Nanobody mutants against a YtkA-like domain

Target, a YtkA-like domain-containing protein from Pseudomonadota (possibly one domain of it): MLVTSGKARLFALVALAILSSAPHARANINDYEFRLVEAQFKTGRAIVSVSLVHKPDDKPAPNSVIFAMRLDMAPDGMETMTSMIEPAPSPDPGVYRFKVDLTDAGTWRISLAAKVQGESGTLQSRLILKVAP

Starting binder, a 118-residue nanobody: EVQLVESGGGVVQPGGSLRLSCAASGFTLSGYNMYWYRQAAGIERELIATIYTNGFIKYVDSVKGRFTISRDNSENTMYLQMNSLRAEDTGLYYCARYDFQSGPRDYWGQGTLVTVSS

Co-folded model of the target and the binder:
């Protein structure tokens, strides 16, 4: 009798329907990173550029918001020595620019916090600048 | 003590407008980068707008052209003007100040509810 083979086929079709319910791609804030365009500077006022990239495809992330920033000399053990850092206009998608005042030679750190469009969580990054007299 | 008090939320039809206020006390608002978050039921808070100490402003794409952030330093108050409201704008709106040591949770209020429904 062919009745049992028909039921098995219907059961398999139901299982395939469940499997065809594809999950959305998982969001992962760890797939993003900030990269310094240049890491060496002289003392004084400067423009620091960083790019935000999606690592798996190496594409820029132009729709992100860097909502917090800090500039200090923590790498030289002087974490309370801070200076001015503020956003500046950028002509390039996925590149973010900052006006900074590098008051002393040495090693500086920029700390950034950002929300990446389409991702949950906060991207935090610490970037190292080398500053010559 | 540092406090932020949001107000101005309410019920509005799609296409309508609301103006939210964020009154700050215990610090000078213009000395900090300030921002607005919103939270719909069951999801993480979404940053929507920020105003920097130098006056630069950044919006997420979903609100660009519809929302305007501003501040009045004489009133120590930040505002969010919301125009062309949509159902997906429904949620609890918070203003915040970020500190790398303590994060925004230490410096936001209880929020103000915005409901966009027909």

The modelled site lay mostly on β-strands of the target, around Val65 to Arg70, Glu86 to Pro89, Ser111 to Lys115, and Gln124. All three CDRs and part of the binder's framework touched the target. Numbering is sequential along each chain and follows no antibody scheme.

All structures and changes in binding were predicted by computation, and none was checked by measurement. Each mutant was made from, and compared with, the best design so far, called the reference.

The Asn54→Gly mutant was predicted to bind the target worse than the starting design. In CDR2, Asn54 had rested against target Glu86 and Pro87, hydrogen bonding to the glutamate and to the proline backbone. The mutant could not be placed reliably, but glycine has no side chain to make either bond, which probably contributed.

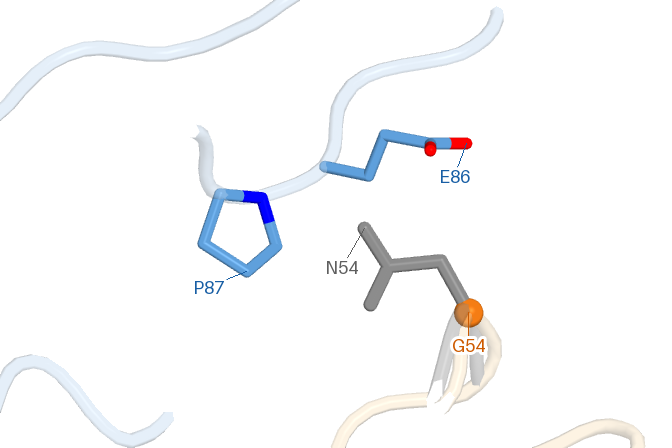
Asn54→Gly laid onto the reference pose near target Glu86 and Pro87, with the old residue gray, the new one orange and target residues blue. In every panel, a dashed line is a polar contact in that particular model; the description keeps to bonds found in a majority of the models.

Lys58→Leu was computed against the reference, and the outcome was negative for binding. This CDR2 lysine had leaned on target Val65. Leucine might seem a natural partner for valine, yet it gave no trustworthy model of the complex. The long, flexible stem of lysine may reach Val65 more easily while leaving its charge in water.

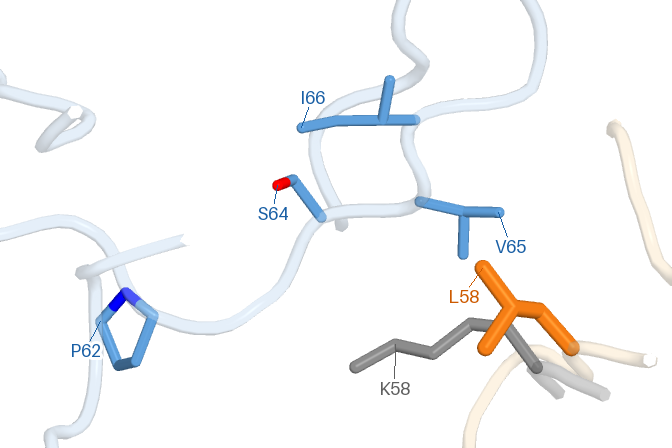
Lys58→Leu with target Pro62, Ser64, Val65 and Ile66.

With Asn33→Met, the binder's engagement with the target was expected to be impaired. Asn33, in CDR1, had only grazed target Phe67, Ala68 and Met69. How the mutant would sit was uncertain, and such light contacts did not explain the loss. There may have been too little room for a longer, nonpolar side chain.

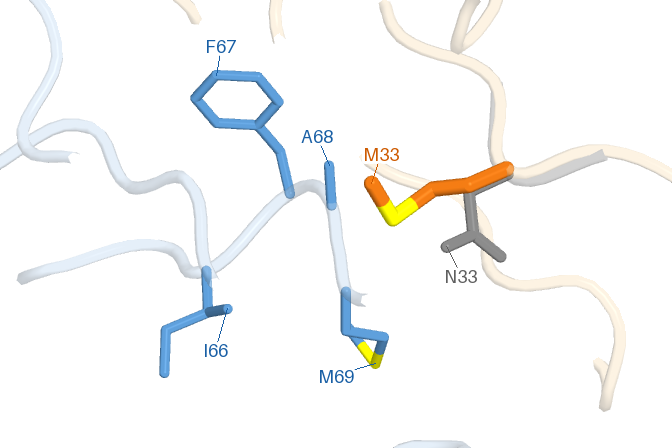
Asn33→Met laid onto the reference pose beside target Ile66, Phe67, Ala68 and Met69.

Compared with the reference, the binder carrying Phe56→Tyr showed a predicted loss of affinity. The CDR2 phenylalanine had covered target Pro87, Ala88 and Pro89, a nonpolar stretch well suited to an aromatic ring. Tyrosine adds only a hydroxyl, which may have been costly to accommodate there, although no dependable pose was available to show it.

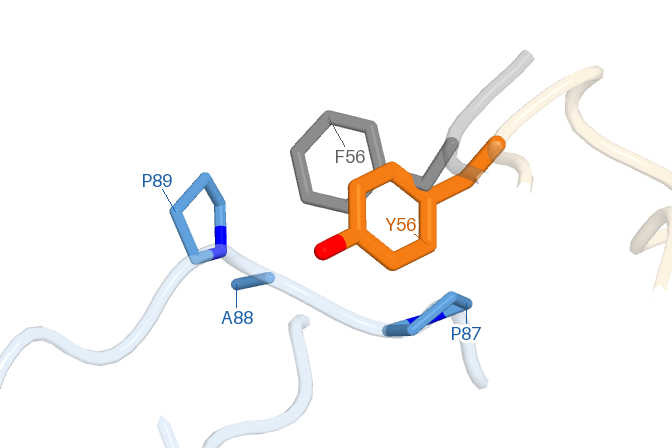
Phe56→Tyr with target Pro87, Ala88 and Pro89.

The Tyr52→Gly mutant bound the target worse in the prediction. Tyr52 of CDR2 had done two jobs, nestling against target Ile66, Met69 and Pro87 and hydrogen bonding to the Ile66 backbone. The mutant's position was unresolved, but removing the whole side chain would presumably leave a hollow among those residues.

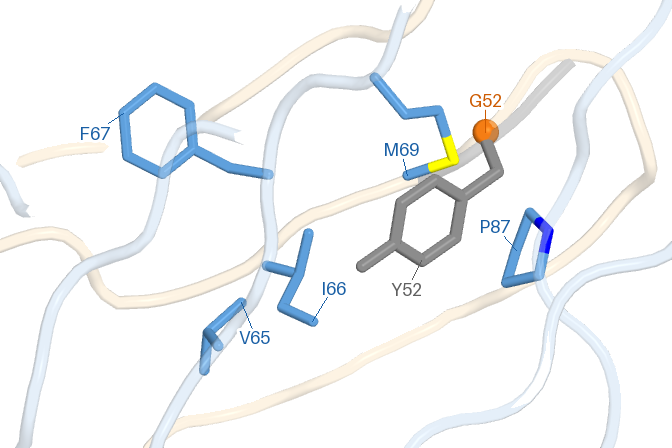
Tyr52→Gly overlaid on the reference pose, with target residues including Ile66, Met69 and Pro87.

For Tyr52→Met, the computed comparison with the reference came out negative for binding. No reliable contacts could be assigned to the methionine. Its hydrophobic bulk could in principle suit target Ile66 and Met69, but it has neither a flat ring nor a hydroxyl, suggesting that hydrophobicity alone was insufficient.

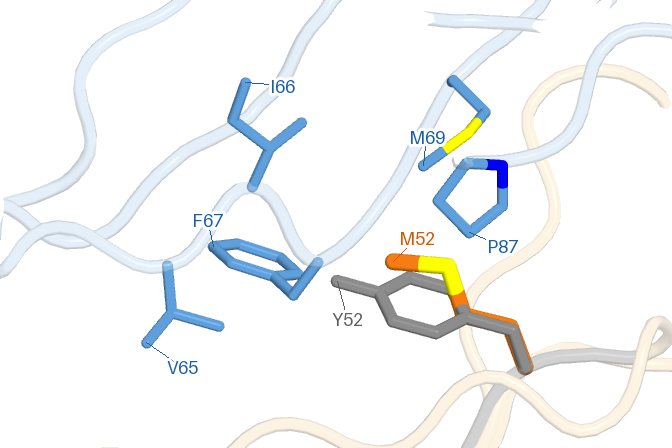
Tyr52→Met overlaid on the reference pose near target Ile66, Phe67, Met69 and Pro87.

If the binder took on Tyr52→Ile, its engagement was predicted to weaken. This complex was also modelled without confidence. Isoleucine is short and branches next to the backbone, so it probably could not span target Ile66, Met69 and Pro87 as tyrosine had, and its side chain cannot hydrogen bond.

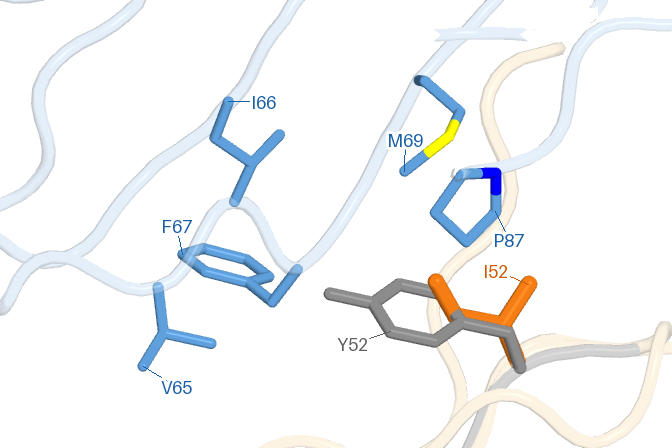
Tyr52→Ile laid onto the reference pose near target Val65, Ile66, Met69 and Pro87.

Relative to the reference, the binder with Tyr52→Arg lost predicted affinity. Arginine is long and can donate hydrogen bonds, but it would bring a charge among the nonpolar target side chains that had surrounded the ring. No convincing pose emerged. Together, the mutations at this position suggested a need for tyrosine's shape, its hydroxyl or both.

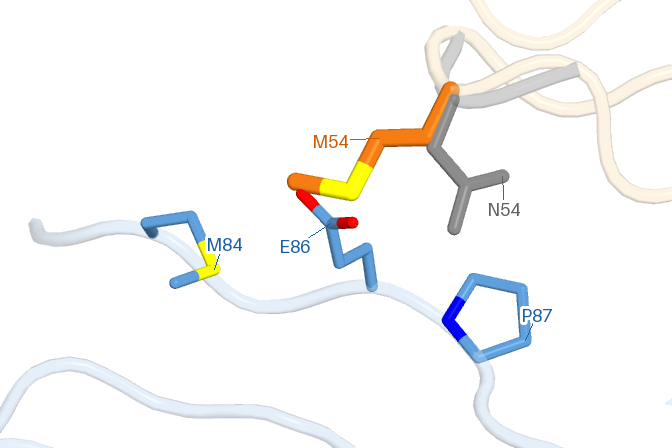
Tyr52→Arg laid onto the reference pose, with target residues including Ile66, Met69, Glu86, Pro87 and Phe98.

The Asn54→Met mutant was modelled as binding the target less well. Its placement was doubtful, so the explanation rested on the old contacts. Methionine could supply bulk beside target Glu86 and Pro87, but it lacks the amide that had hydrogen bonded to them, so filling the space was apparently not enough.

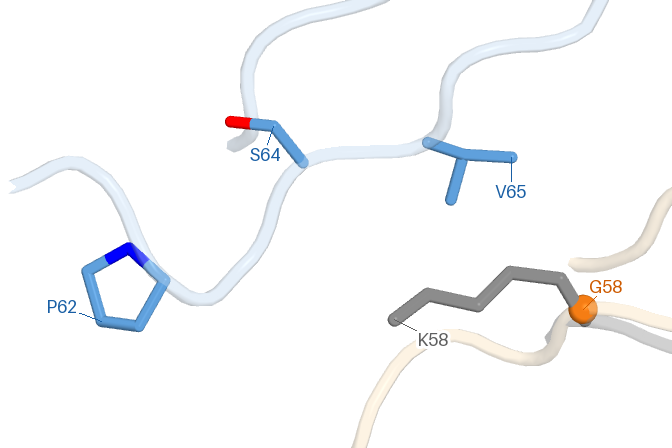
Asn54→Met overlaid on the reference pose beside target Met84, Glu86 and Pro87.

Computed against the reference, Lys58→Gly was unfavorable for binding. Glycine removed the side chain that had touched target Val65 and may also have loosened the binder's backbone, though the model was too uncertain to tell. Since leucine had also fared worse, the length or charge of lysine seemed to matter beyond simple nonpolar contact.

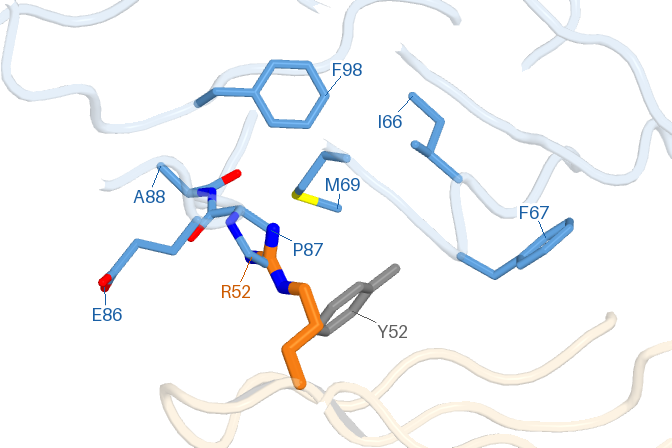
Lys58→Gly with target Pro62, Ser64 and Val65.

With Tyr98→Lys, engagement with the target was expected to suffer. In CDR3, Tyr98 had lain against target Phe67, Ala68 and Ala113 and formed a hydrogen bond with Gln124. The mutant had no well-defined binding mode. A slender, charged lysine was probably a poor substitute for a broad ring over this hydrophobic patch.

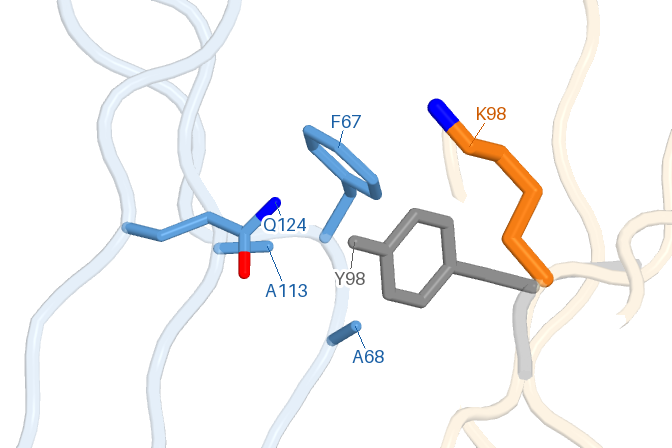
Tyr98→Lys laid onto the reference pose with target Phe67, Ala68, Ala113 and Gln124.

Against the reference, the binder carrying Phe100→Trp showed lower computed affinity. Phe100 of CDR3 had bridged two target strands, touching Ala68, Met69 and Arg70 on one and Ser111, Leu112 and Ala113 on the other. Tryptophan kept the aromatic character but could not be positioned with confidence. Its larger ring system may have exceeded the available space.

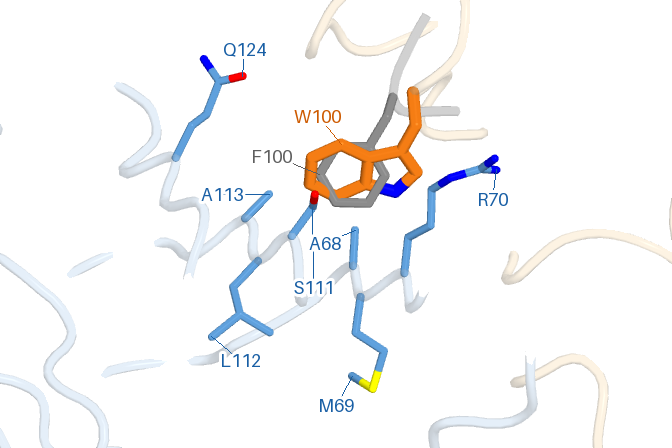
Phe100→Trp with target Ala68 to Arg70, Ser111 to Ala113, and Gln124.

The Asn54→His mutant was predicted to bind more weakly. Histidine can hydrogen bond, but its ring is bulkier than an amide and might not meet target Glu86 and the Pro87 backbone in the same way. Its contacts remained undetermined. Alongside glycine and methionine, it pointed to a preference for the size and polar geometry of asparagine.

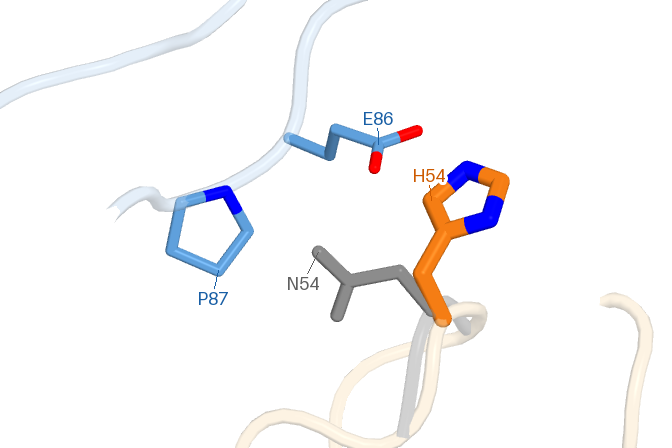
Asn54→His overlaid on the reference pose beside target Glu86 and Pro87.

Tyr98→Ile, set against the reference, had a negative computed effect on binding. No credible pose was obtained. Unlike lysine, isoleucine matched the nonpolar character of target Phe67, Ala68 and Ala113, so charge could not account for both losses. The likelier common cause was removal of the ring and of the hydroxyl that had reached target Gln124.

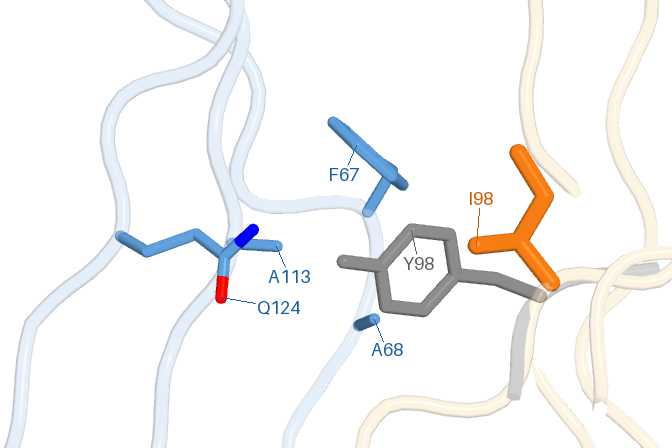
Tyr98→Ile laid onto the reference pose with target Phe67, Ala68, Ala113 and Gln124.

On taking Phe100→Gln, the binder was expected to engage the target less well. Glutamine would put a flexible, polar group where the phenyl ring had covered target Ala68, Ala113 and their neighbors. The new arrangement was unclear, but with tryptophan also disfavored, both size and nonpolar character appeared to count.

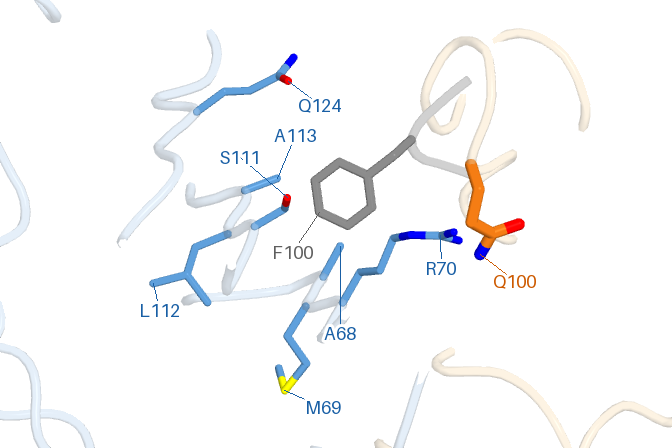
Phe100→Gln overlaid on the reference pose near target Ala68 to Arg70 and Ser111 to Ala113.

In comparison with the reference, the binder carrying Pro104→Asp showed a large gain in predicted affinity. The CDR3 proline had made no lasting contact with the target. Aspartate formed a salt bridge with target Arg126 and lay against Gln124, and this pairing of opposite charges probably drove the gain. Replacing the rigid proline may also have let the loop adjust, as binder Gln101 gained a hydrogen bond to target Arg70.

In CDR2, meanwhile, Asn54 lost its packing and backbone hydrogen bond with target Pro87, and binder Phe56 lost contact with target Ala88. The CDR3 gains apparently outweighed these losses, and the mutant became the reference.

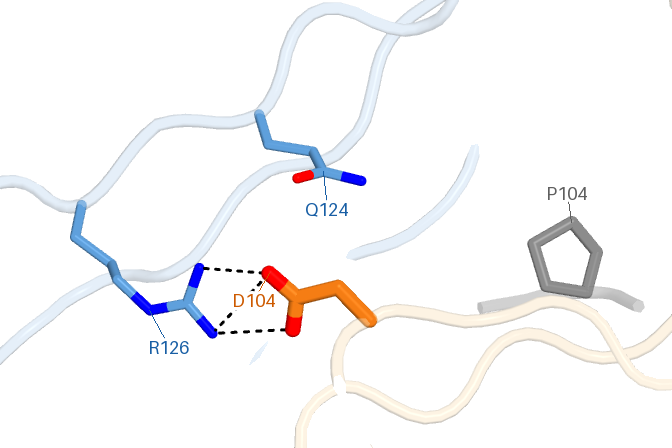
Pro104→Asp with target Gln124 and Arg126, the old binder laid onto the new pose.

The Leu29→Phe mutant, made with Asp104 in place, was predicted to bind the target far better. Neither leucine nor phenylalanine at this CDR1 position touched the target consistently, so direct contact did not explain the result. Elsewhere, binder Asn33 gained a hydrogen bond to the backbone of target Phe67. Binder Asn54 recovered its bond to the target Pro87 backbone, and binder Tyr52 picked up packing against target Ile66, as seen in the starting design.

This position commonly points into the body of an antibody domain, so the larger ring may have supported CDR1 and the adjacent CDR2 from beneath. The double mutant became the reference.

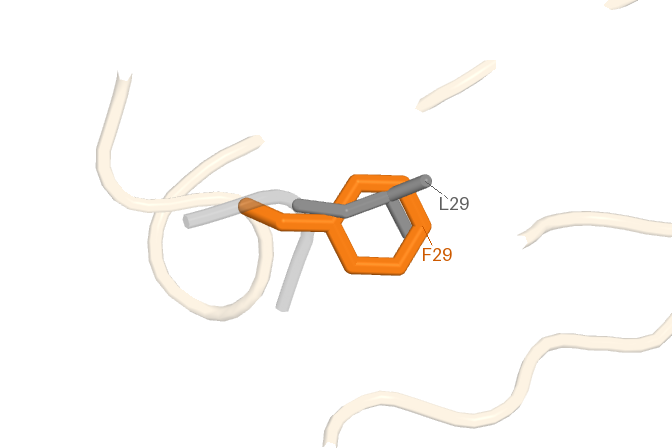
Leu29→Phe, with no target residue close enough to be drawn.

Phe100→Pro was computed against the reference carrying Phe29 and Asp104, and the outcome was strongly negative for binding. The mutant could not be seated reliably on the target. Proline probably could not cover the strands bearing target Ala68 and Ala113, and its constrained backbone may also have distorted CDR3, which held Tyr98, Gln101 and Asp104. Phe100 was kept.

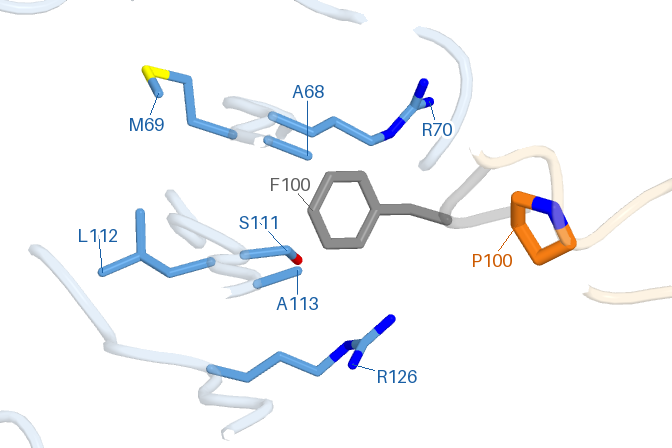
Phe100→Pro laid onto the reference pose with target Ala68 to Arg70, Ser111 to Ala113, and Arg126.

The best design overall was Leu29→Phe + Pro104→Asp. It was predicted to bind far better than the starting design, and its interface was modelled with confidence.

Final sequence: EVQLVESGGGVVQPGGSLRLSCAASGFTFSGYNMYWYRQAAGIERELIATIYTNGFIKYVDSVKGRFTISRDNSENTMYLQMNSLRAEDTGLYYCARYDFQSGDRDYWGQGTLVTVSS

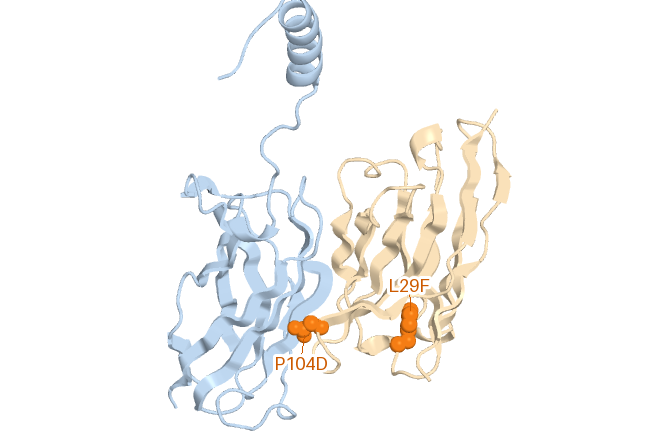
The whole final complex, with the target pale blue, the binder pale orange and the side chains from Leu29→Phe + Pro104→Asp as orange spheres.

The predictions favored a binder that covered the target's nonpolar strand surface with closely fitted aromatic rings. Binder Tyr52 lay against target Ile66, Met69 and Pro87, and binder Tyr98 against target Phe67, Ala68 and Ala113, each adding a hydrogen bond. Phenylalanine was preferred at binder position 100, across the two strands, and at position 56, over target Pro87 to Pro89. Binder Tyr35, Leu47 and Thr50 also gathered around target Phe67, and binder Tyr37 and Leu47 met target Lys115, though none of these was varied.

Around this core, the predictions favored specific polar side chains on the binder: aspartate at 104 facing target Arg126, asparagines at 33 and 54 bonding to the target backbone, and lysine at 58 alongside target Val65. Binder Gln101, also never varied, added a hydrogen bond to target Arg70. Behind the interface, phenylalanine was favored over leucine at binder position 29, probably as support for the loops.

The changes to avoid, according to the predictions, were nonaromatic replacements for either of the binder's tyrosines at 52 and 98, an added hydroxyl at 56, and a larger ring, a polar amide or proline at 100. Trading Asn33, Asn54 or Lys58 for a hydrophobic side chain also lowered predicted binding, as did histidine at 54 and glycine at 54 or 58.